# Side-chain replacements in a minibinder against Protein AroM

The target is Protein AroM from Actinomycetes, possibly a single domain of it. Its binding site spans helices and loops, combining a hydrophobic patch with acidic residues and exposed arginines.

Target sequence: MTGTRTAARTRLGVVTIGQTPRVDLTPELAPLLPGITLVERGVLDGRTDEEIASFAPEPGDHALTTRLRDGRAAIIGEASVLRRLPAVVAELERDVDAVLLACTGPFPALAHTKPLFVPDRIIAHAVAAFAGDGGTVGVLAPLAEQADDTTTKFSRVLGAGTRITVAASSPYTGDEAALRTAASRLADDGAEVIALDCFGYTAAMRDAVADASGLPVVVARSVAARLAAEVLGARPR

Starting minibinder (77 residues): SGPYWVETSFEELENSDDPGERRRILRHLASYAIEEAKEAGDDERRARFRRELQEAKSSPDDPEAAAIDVVRRFLYS

Modelled complex:
Amino acid sequence: MTGTRTAARTRLGVVTIGQTPRVDLTPELAPLLPGITLVERGVLDGRTDEEIASFAPEPGDHALTTRLRDGRAAIIGEASVLRRLPAVVAELERDVDAVLLACTGPFPALAHTKPLFVPDRIIAHAVAAFAGDGGTVGVLAPLAEQADDTTTKFSRVLGAGTRITVAASSPYTGDEAALRTAASRLADDGAEVIALDCFGYTAAMRDAVADASGLPVVVARSVAARLAAEVLGARPR
Amino acid sequence: SGPYWVETSFEELENSDDPGERRRILRHLASYAIEEAKEAGDDERRARFRRELQEAKSSPDDPEAAAIDVVRRFLYS
Repeated sequence: MTGTRTAARTRLGVVTIGQTPRVDLTPELAPLLPGITLVERGVLDGRTDEEIASFAPEPGDHALTTRLRDGRAAIIGEASVLRRLPAVVAELERDVDAVLLACTGPFPALAHTKPLFVPDRIIAHAVAAFAGDGGTVGVLAPLAEQADDTTTKFSRVLGAGTRITVAASSPYTGDEAALRTAASRLADDGAEVIALDCFGYTAAMRDAVADASGLPVVVARSVAARLAAEVLGARPR
Repeated sequence: SGPYWVETSFEELENSDDPGERRRILRHLASYAIEEAKEAGDDERRARFRRELQEAKSSPDDPEAAAIDVVRRFLYS
């Protein structure tokens, strides 16, 4: 009876669009996924500094922000991510039981043969389930240029009766004062709940946003991990 | 042709009535076309694609349909 519990754990692949290890992320995920082994992979893993520089957004491309192994923020082009992400997911699937995209980018549907957790959809549907119909939902996004995509993504799920207001504060380069100011602006705009729409927002940032706004907060990394835990049957060993 | 998501994105584009969703899908496809030319080291193809896409977006009749045709031609030709 006890011997079967010492065998291999369920393995969850965690894909960043940056570099692993994500020391700012996986320590917060692990307590939410008891009994699950996290296997990290990054789109920028093994890339030289010259290659990473070549992935900068081309004119007209959308910028994505992420974290390098050494803690620096990086800005990479959406095109470079879309070109490489499918292969990273496919390769990681060979070593795991399920995959979590550690990014809320509104990427196209990726081919997959094992369960794929897509935080882009997860956070939008979690907010919809909590907020219900009507009212106003606030969203924090890392970059101001993401506001149109962010509005589209949440509007599609929340429906026509719900207004969406977006503010920007980077979880990688911003400071707590900027984050609190953005949260207060969302509250002043009439938000009734705030979504933190990036895997870079930490639990401490969630607490700062809740304190500054006085509102309930849904955080991408947390709600995605909790859904994965539910689906995978995560429990203490 | 390209990866699975490219084919499914054209299908989604054909079936979507949401202007924001259509813009996002078209951006993804155009970005992929640019990245393919960049990875091939084909600067002339990149420049030609950008020029033709800009011309399509300036079309007086149906700029979205024209842009879709340009992107499809570059990805499947």

All structures and binding effects described here come from computation, not experiment. Each candidate is built from, and compared with, the best design so far, called the reference. Replacements are always in the binder.

## Charged contacts of binder helices 2 and 3

Candidate 1 carries Glu36His in helix 2, where the glutamate forms a salt bridge with target Arg83. Computed binding goes down sharply. The variant cannot be placed reliably on the target, so loss of charge complementarity is only a possible cause.

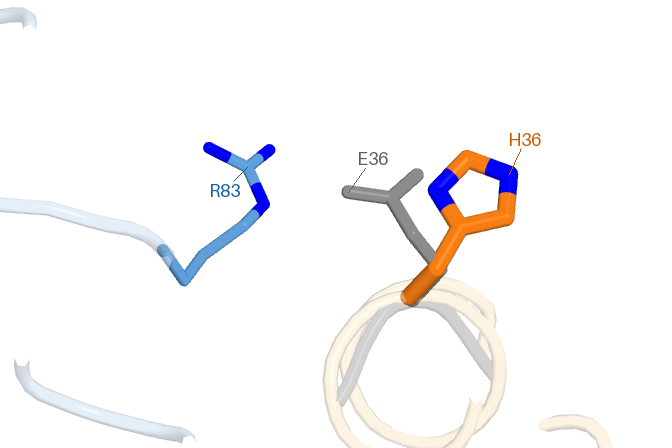
Glu36His overlaid on the reference pose near target Arg83, with the old side chain gray, the new one orange and target residues blue. Dashes in these pictures mark polar contacts in a single prediction; the text counts only contacts that most of the models share.

Candidate 2 combines Trp5Lys, Lys38Gly and Arg50Pro. Trp5 in helix 1 rests against target Leu82 and Pro108. Lys38 (helix 2) and Arg50 (helix 3) pair with target Glu58 and hydrogen-bond to the target backbone at Ser54 and Pro59, respectively. The candidate scores far below the reference and has no dependable binding geometry. Lost contacts or helix destabilization by glycine and proline may contribute, but the effects cannot be separated.

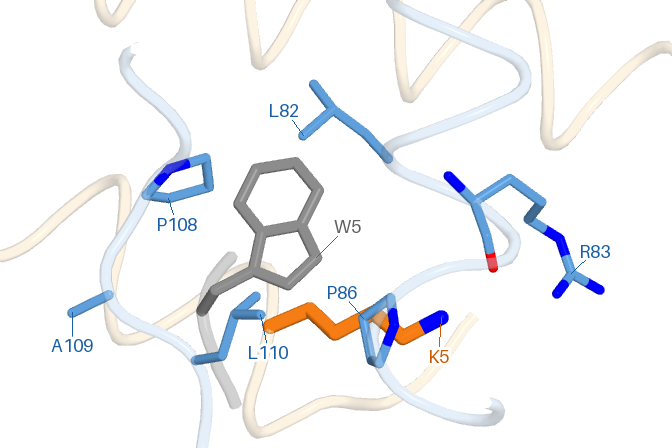
Trp5Lys overlaid on the reference pose near target Leu82, Pro86 and Pro108.

Candidate 3, Glu35Asn, alters a helix 2 residue that touches target Ala79, Ser80 and Arg83 and pairs with Arg84. Predicted affinity is essentially unchanged. Asparagine keeps the Ala79 contact and hydrogen-bonds to Ser80, which may offset the missing salt bridge.

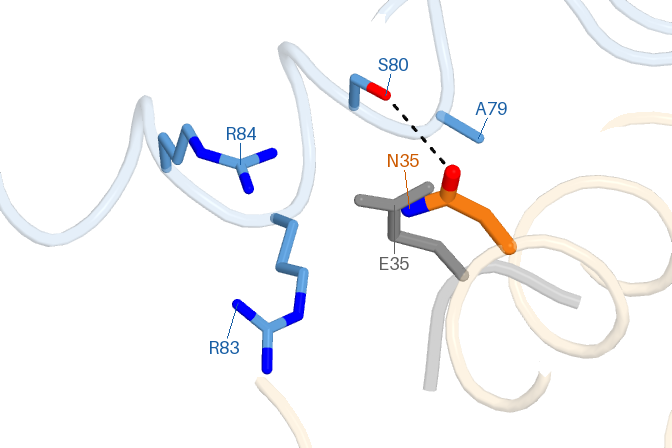
Glu35Asn with target Ala79, Ser80, Arg83 and Arg84.

Candidate 4 changes the same glutamate through Glu35Arg. It greatly underperforms in silico, with no reliable placement. Since neutral asparagine is tolerated, the likely problem is a long, positive side chain beside target Arg83 and Arg84. The starting design remains the reference.

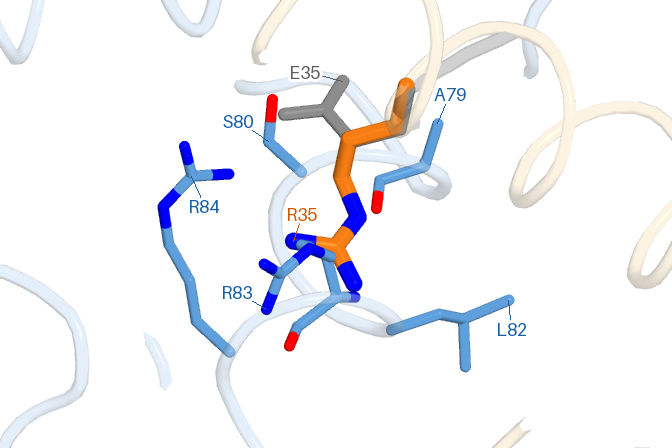
Glu35Arg overlaid on the reference pose near target Arg83 and Arg84.

## Around target Arg156 and Glu58

Candidate 5 introduces Arg24Met in helix 2. The arginine lies against target Pro106 and hydrogen-bonds to its backbone, close to the like charge of target Arg156. Predicted affinity rises, and this becomes the reference. Methionine contacts target Pro106, Asp149 and Thr152, probably relieving repulsion while adding packing.

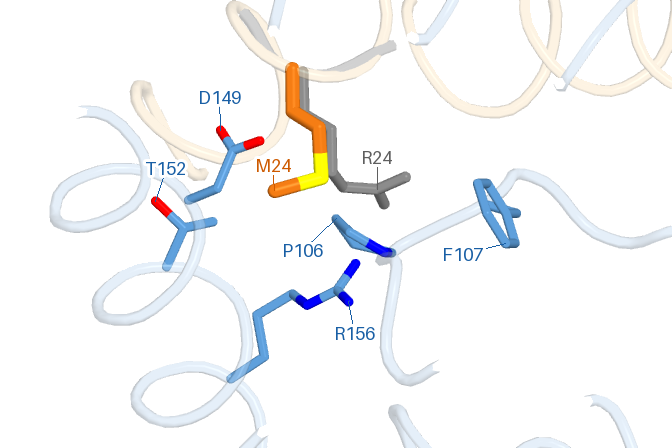
Arg24Met with target Pro106, Asp149, Thr152 and Arg156.

In candidate 6, Arg46His changes a helix 3 residue that only grazes target Glu58. Computed binding holds steady, and the replacement is not kept. Histidine is similarly peripheral, suggesting that neither side chain contributes much.

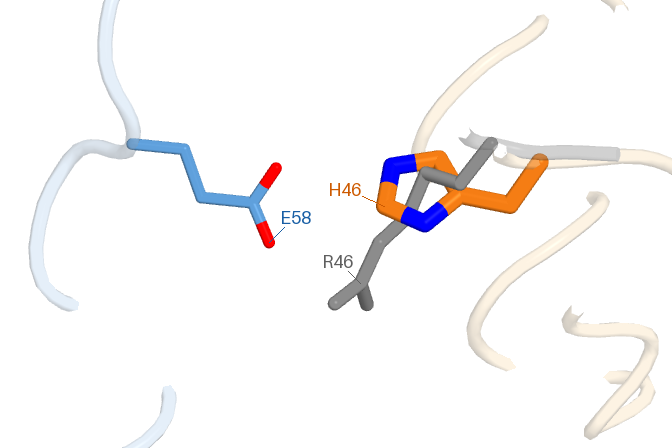
Arg46His with target Glu58.

Candidate 7 carries Glu21Phe in helix 2, where the glutamate leans on target Arg156 and forms a salt bridge with it. It outperforms the reference in silico and takes its place. Phenylalanine also lies against Arg156, plausibly benefiting from the attraction between an aromatic face and a guanidinium group. Elsewhere, binder Glu35 gains a hydrogen bond to target Ser80.

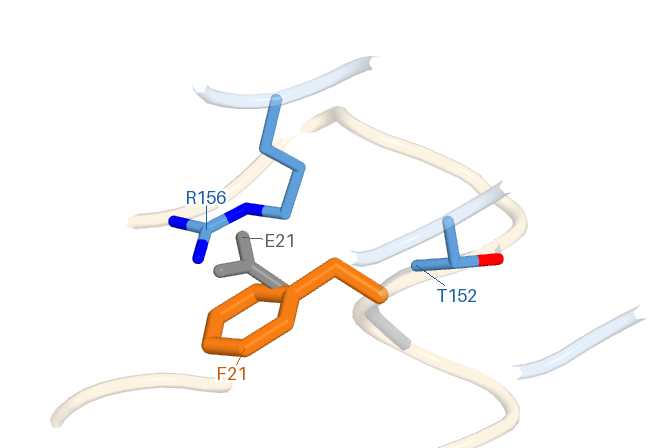
Glu21Phe with target Thr152 and Arg156.

## The middle of binder helix 2 and neighboring helix 1

Candidate 8, Ser31Ala, removes a helix 2 hydroxyl that hydrogen-bonds to target Asp61. Computed binding goes down, so the reference keeps serine. Alanine touches target Ala79 instead, which apparently does not make up for the polar contact in this background.

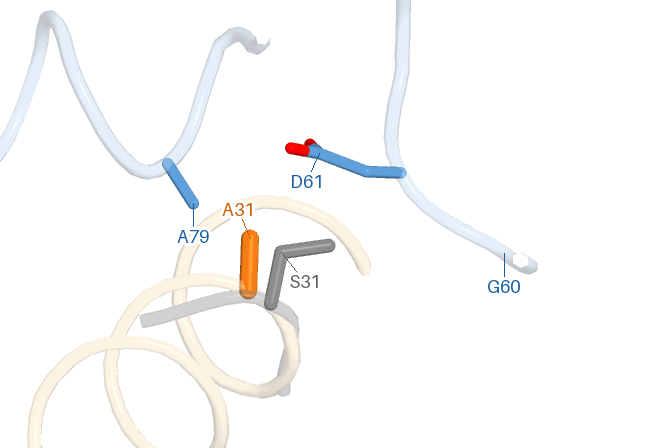
Ser31Ala with target Gly60, Asp61 and Ala79.

Candidate 9 places Glu12Gln in helix 1, at a position without persistent target contact. Predicted affinity falls steeply. The binder sits differently on the target, with Gln12 against target Asp70. The contacts do not explain why so conservative a replacement has this effect.

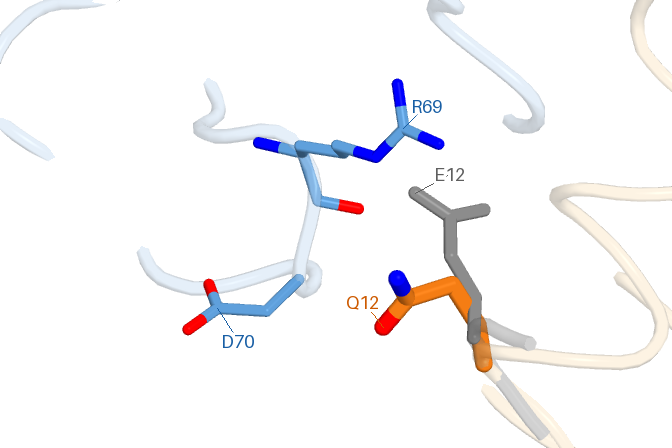
Glu12Gln near target Arg69 and Asp70, with the reference binder overlaid on the new pose.

Candidate 10 introduces His28Arg in helix 2. The histidine hydrogen-bonds to target Glu78 and nestles against Leu82 and Pro108. The candidate scores above the reference and is carried forward. Arginine retains the Leu82 and Pro108 contacts, forms a salt bridge with Glu78 and hydrogen-bonds to the target backbone at Pro106. Its aliphatic stem and charged tip seem well matched to this mixed surface, although binder Arg27 loses its hydrogen bond to target His62.

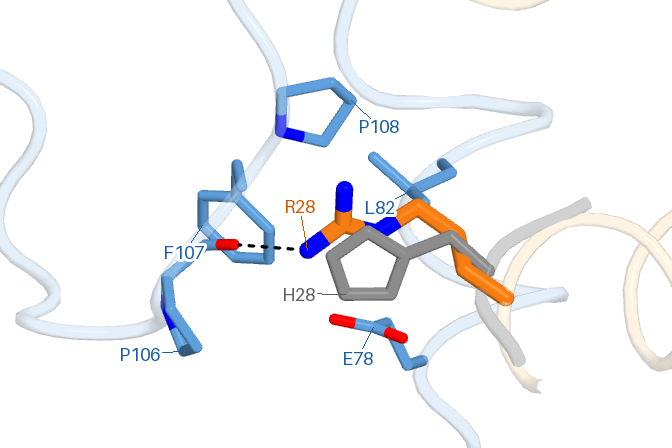
His28Arg with target Glu78, Leu82, Pro106 and Pro108.

Candidate 11, Ile34Val, shortens a helix 2 side chain resting on target Glu58. It scores about level with the reference, and isoleucine stays. Valine preserves the contact, so the extra carbon appears dispensable. The salt bridge from binder Arg28 to target Glu78 disappears without evident cost.

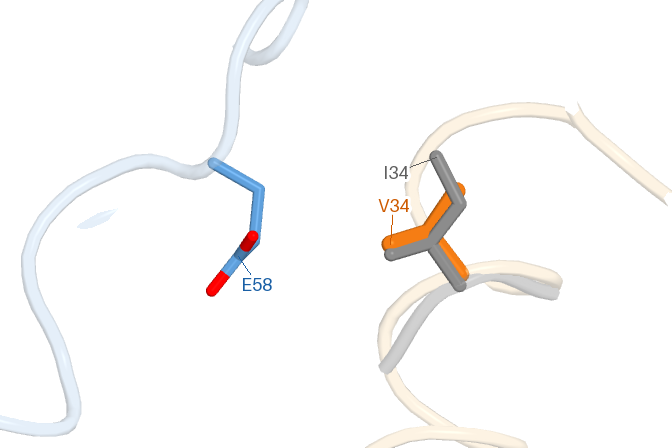
Ile34Val with target Glu58.

Candidate 12 carries Arg28Tyr, exchanging the arginine that spans target Glu78, Leu82, Pro106 and Pro108. Computed binding goes down markedly. Tyrosine touches all of these residues plus Phe107 and keeps the backbone hydrogen bond, but cannot form a salt bridge. A rigid, neutral ring may suit the space beside Glu78 less well than a flexible cation, despite its broader contact.

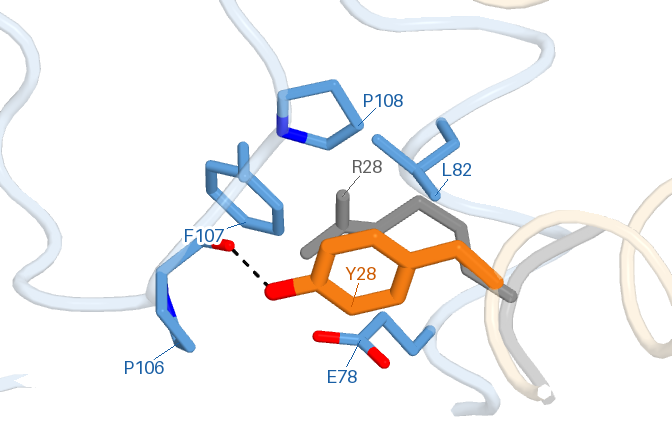
Arg28Tyr with target Glu78, Leu82, Pro106, Phe107 and Pro108.

Candidate 13 combines Trp5Phe, Phe21Glu and Arg28Asn. In the reference, Trp5 covers target Leu82 and Pro108, Phe21 meets target Arg156, and Arg28 reaches target Glu78 and the adjoining hydrophobic patch. The candidate underperforms heavily in silico, and its position on the target is uncertain. Removing the favorable Phe21 and Arg28 is a plausible cause, though no replacement is isolated.

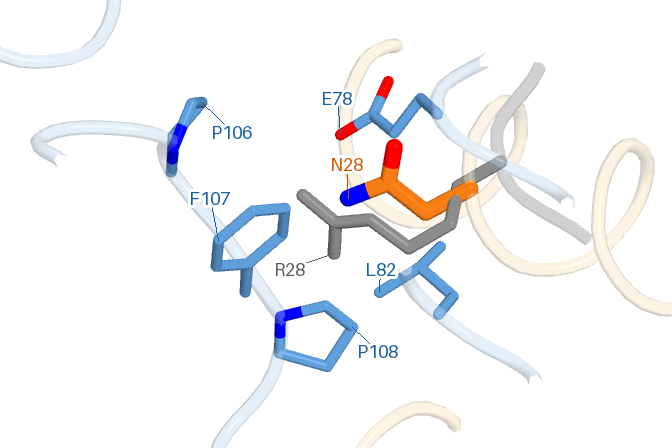
Arg28Asn with target Glu78, Leu82, Pro106 and Pro108.

## The flanks of the interface

Candidate 14 brings together Gly2Val, Ser31Ala and Arg46Lys. Neither Gly2, in a loop, nor Arg46 has a lasting target contact in the reference, while Ser31 touches and hydrogen-bonds to target Asp61. Predicted affinity rises, and all three replacements enter the reference. Lys46 forms a salt bridge with target Glu58, Ala31 rests on Asp61, and Val2 makes no consistent contact. The new salt bridge may contribute, but it is not tested separately, and Ser31Ala alone is unfavorable in an earlier background.

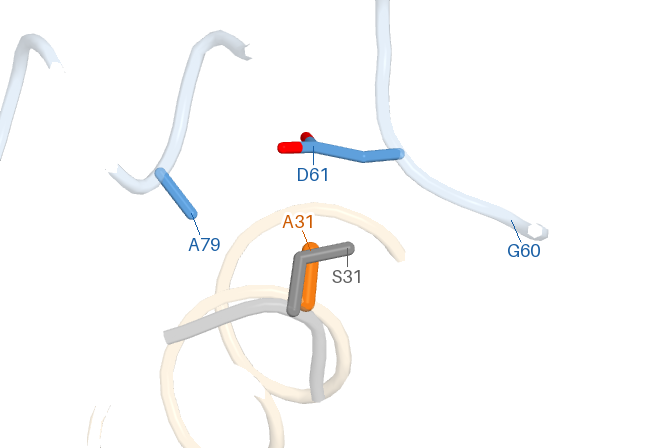
Ser31Ala in candidate 14, with target Gly60, Asp61 and Ala79.

Candidate 15, Thr8Tyr, enlarges a helix 1 residue that just brushes target Ala109. Computed binding stays about the same, and threonine is retained. Tyrosine meets Ala109 more fully, but this contact seems to add little.

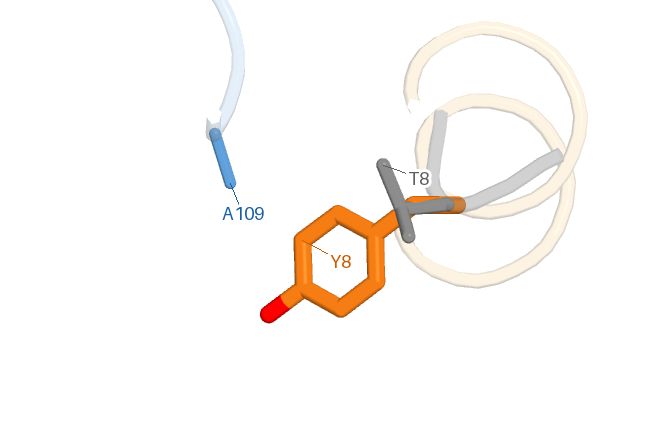
Thr8Tyr with target Ala109.

In candidate 16, Trp5Val removes the ring lying over target Leu82 and Pro108. The candidate scores on a par with the reference and is not adopted. Valine keeps only the Pro108 contact, while binder Tyr4 and Thr8 engage target Ala109, perhaps in compensation. Salt bridges from binder Arg28, Glu35 and Glu36 also lapse, suggesting that they are not indispensable.

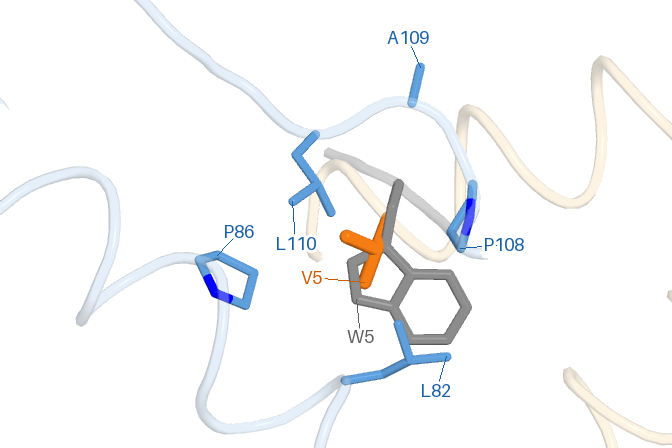
Trp5Val with target Leu82, Pro108 and Ala109.

Candidate 17, Phe21Tyr, adds a hydroxyl to the ring beside target Arg156. Predicted affinity shows no clear change, and phenylalanine stays. Tyrosine keeps that contact and also reaches target Thr152, consistent with the shared aromatic ring being the useful feature.

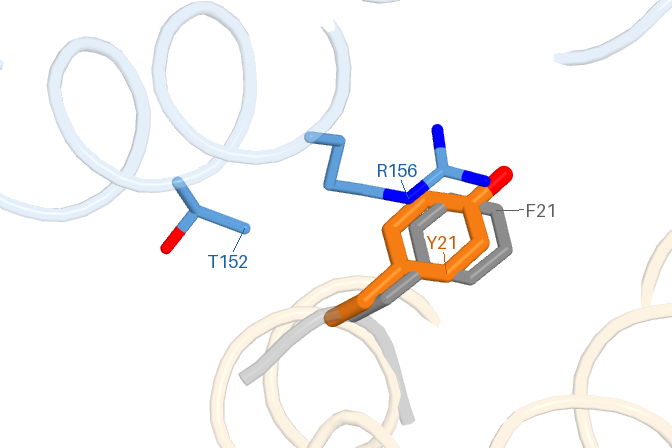
Phe21Tyr with target Thr152 and Arg156.

## The interface as a whole

Candidate 14 is the best design overall and scores far above the start, with a confidently predicted interface. It carries Gly2Val, Glu21Phe, Arg24Met, His28Arg, Ser31Ala and Arg46Lys.

Final sequence: SVPYWVETSFEELENSDDPGFRRMILRRLAAYAIEEAKEAGDDERKARFRRELQEAKSSPDDPEAAAIDVVRRFLYS

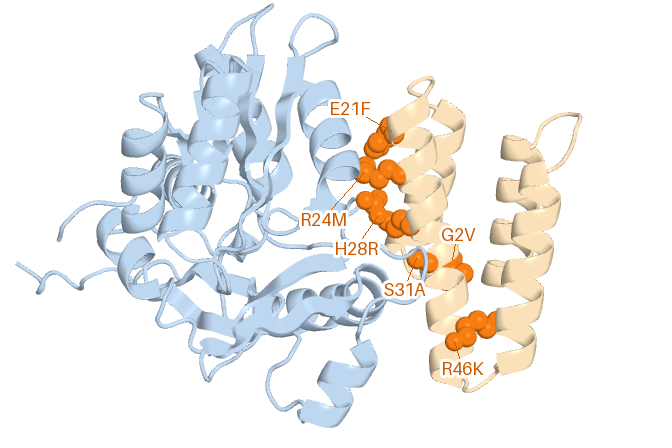
The final complex, with the target pale blue, the binder pale orange and side chains that differ from the start as orange spheres.

The predictions favor an interface carried by binder helix 2. The clearest preferences are an aromatic residue at position 21 against target Arg156, a flexible nonpolar residue at 24 against target Pro106, and arginine at 28 between target Glu78 and the hydrophobic patch.

The favored models also match charges. Binder Glu35, Glu36 and Glu39 face target Arg83 and Arg84, binder Arg27 pairs with target Asp149, and binder Lys38 and Lys46 meet target Glu58. Binder Tyr4 and Trp5 add nonpolar contact along target Pro108 to Ala111. There is latitude for valine at binder position 5 or 34 and asparagine at 35, while the choice between serine and alanine at 31 remains unresolved.

The predictions disfavor arginine at binder positions 24 and 35, both near target arginines, as well as tyrosine at 28, histidine at 36 and, for unclear reasons, glutamine at 12. Glycine and proline in the contacting helices also warrant caution, although they are tested only in combination.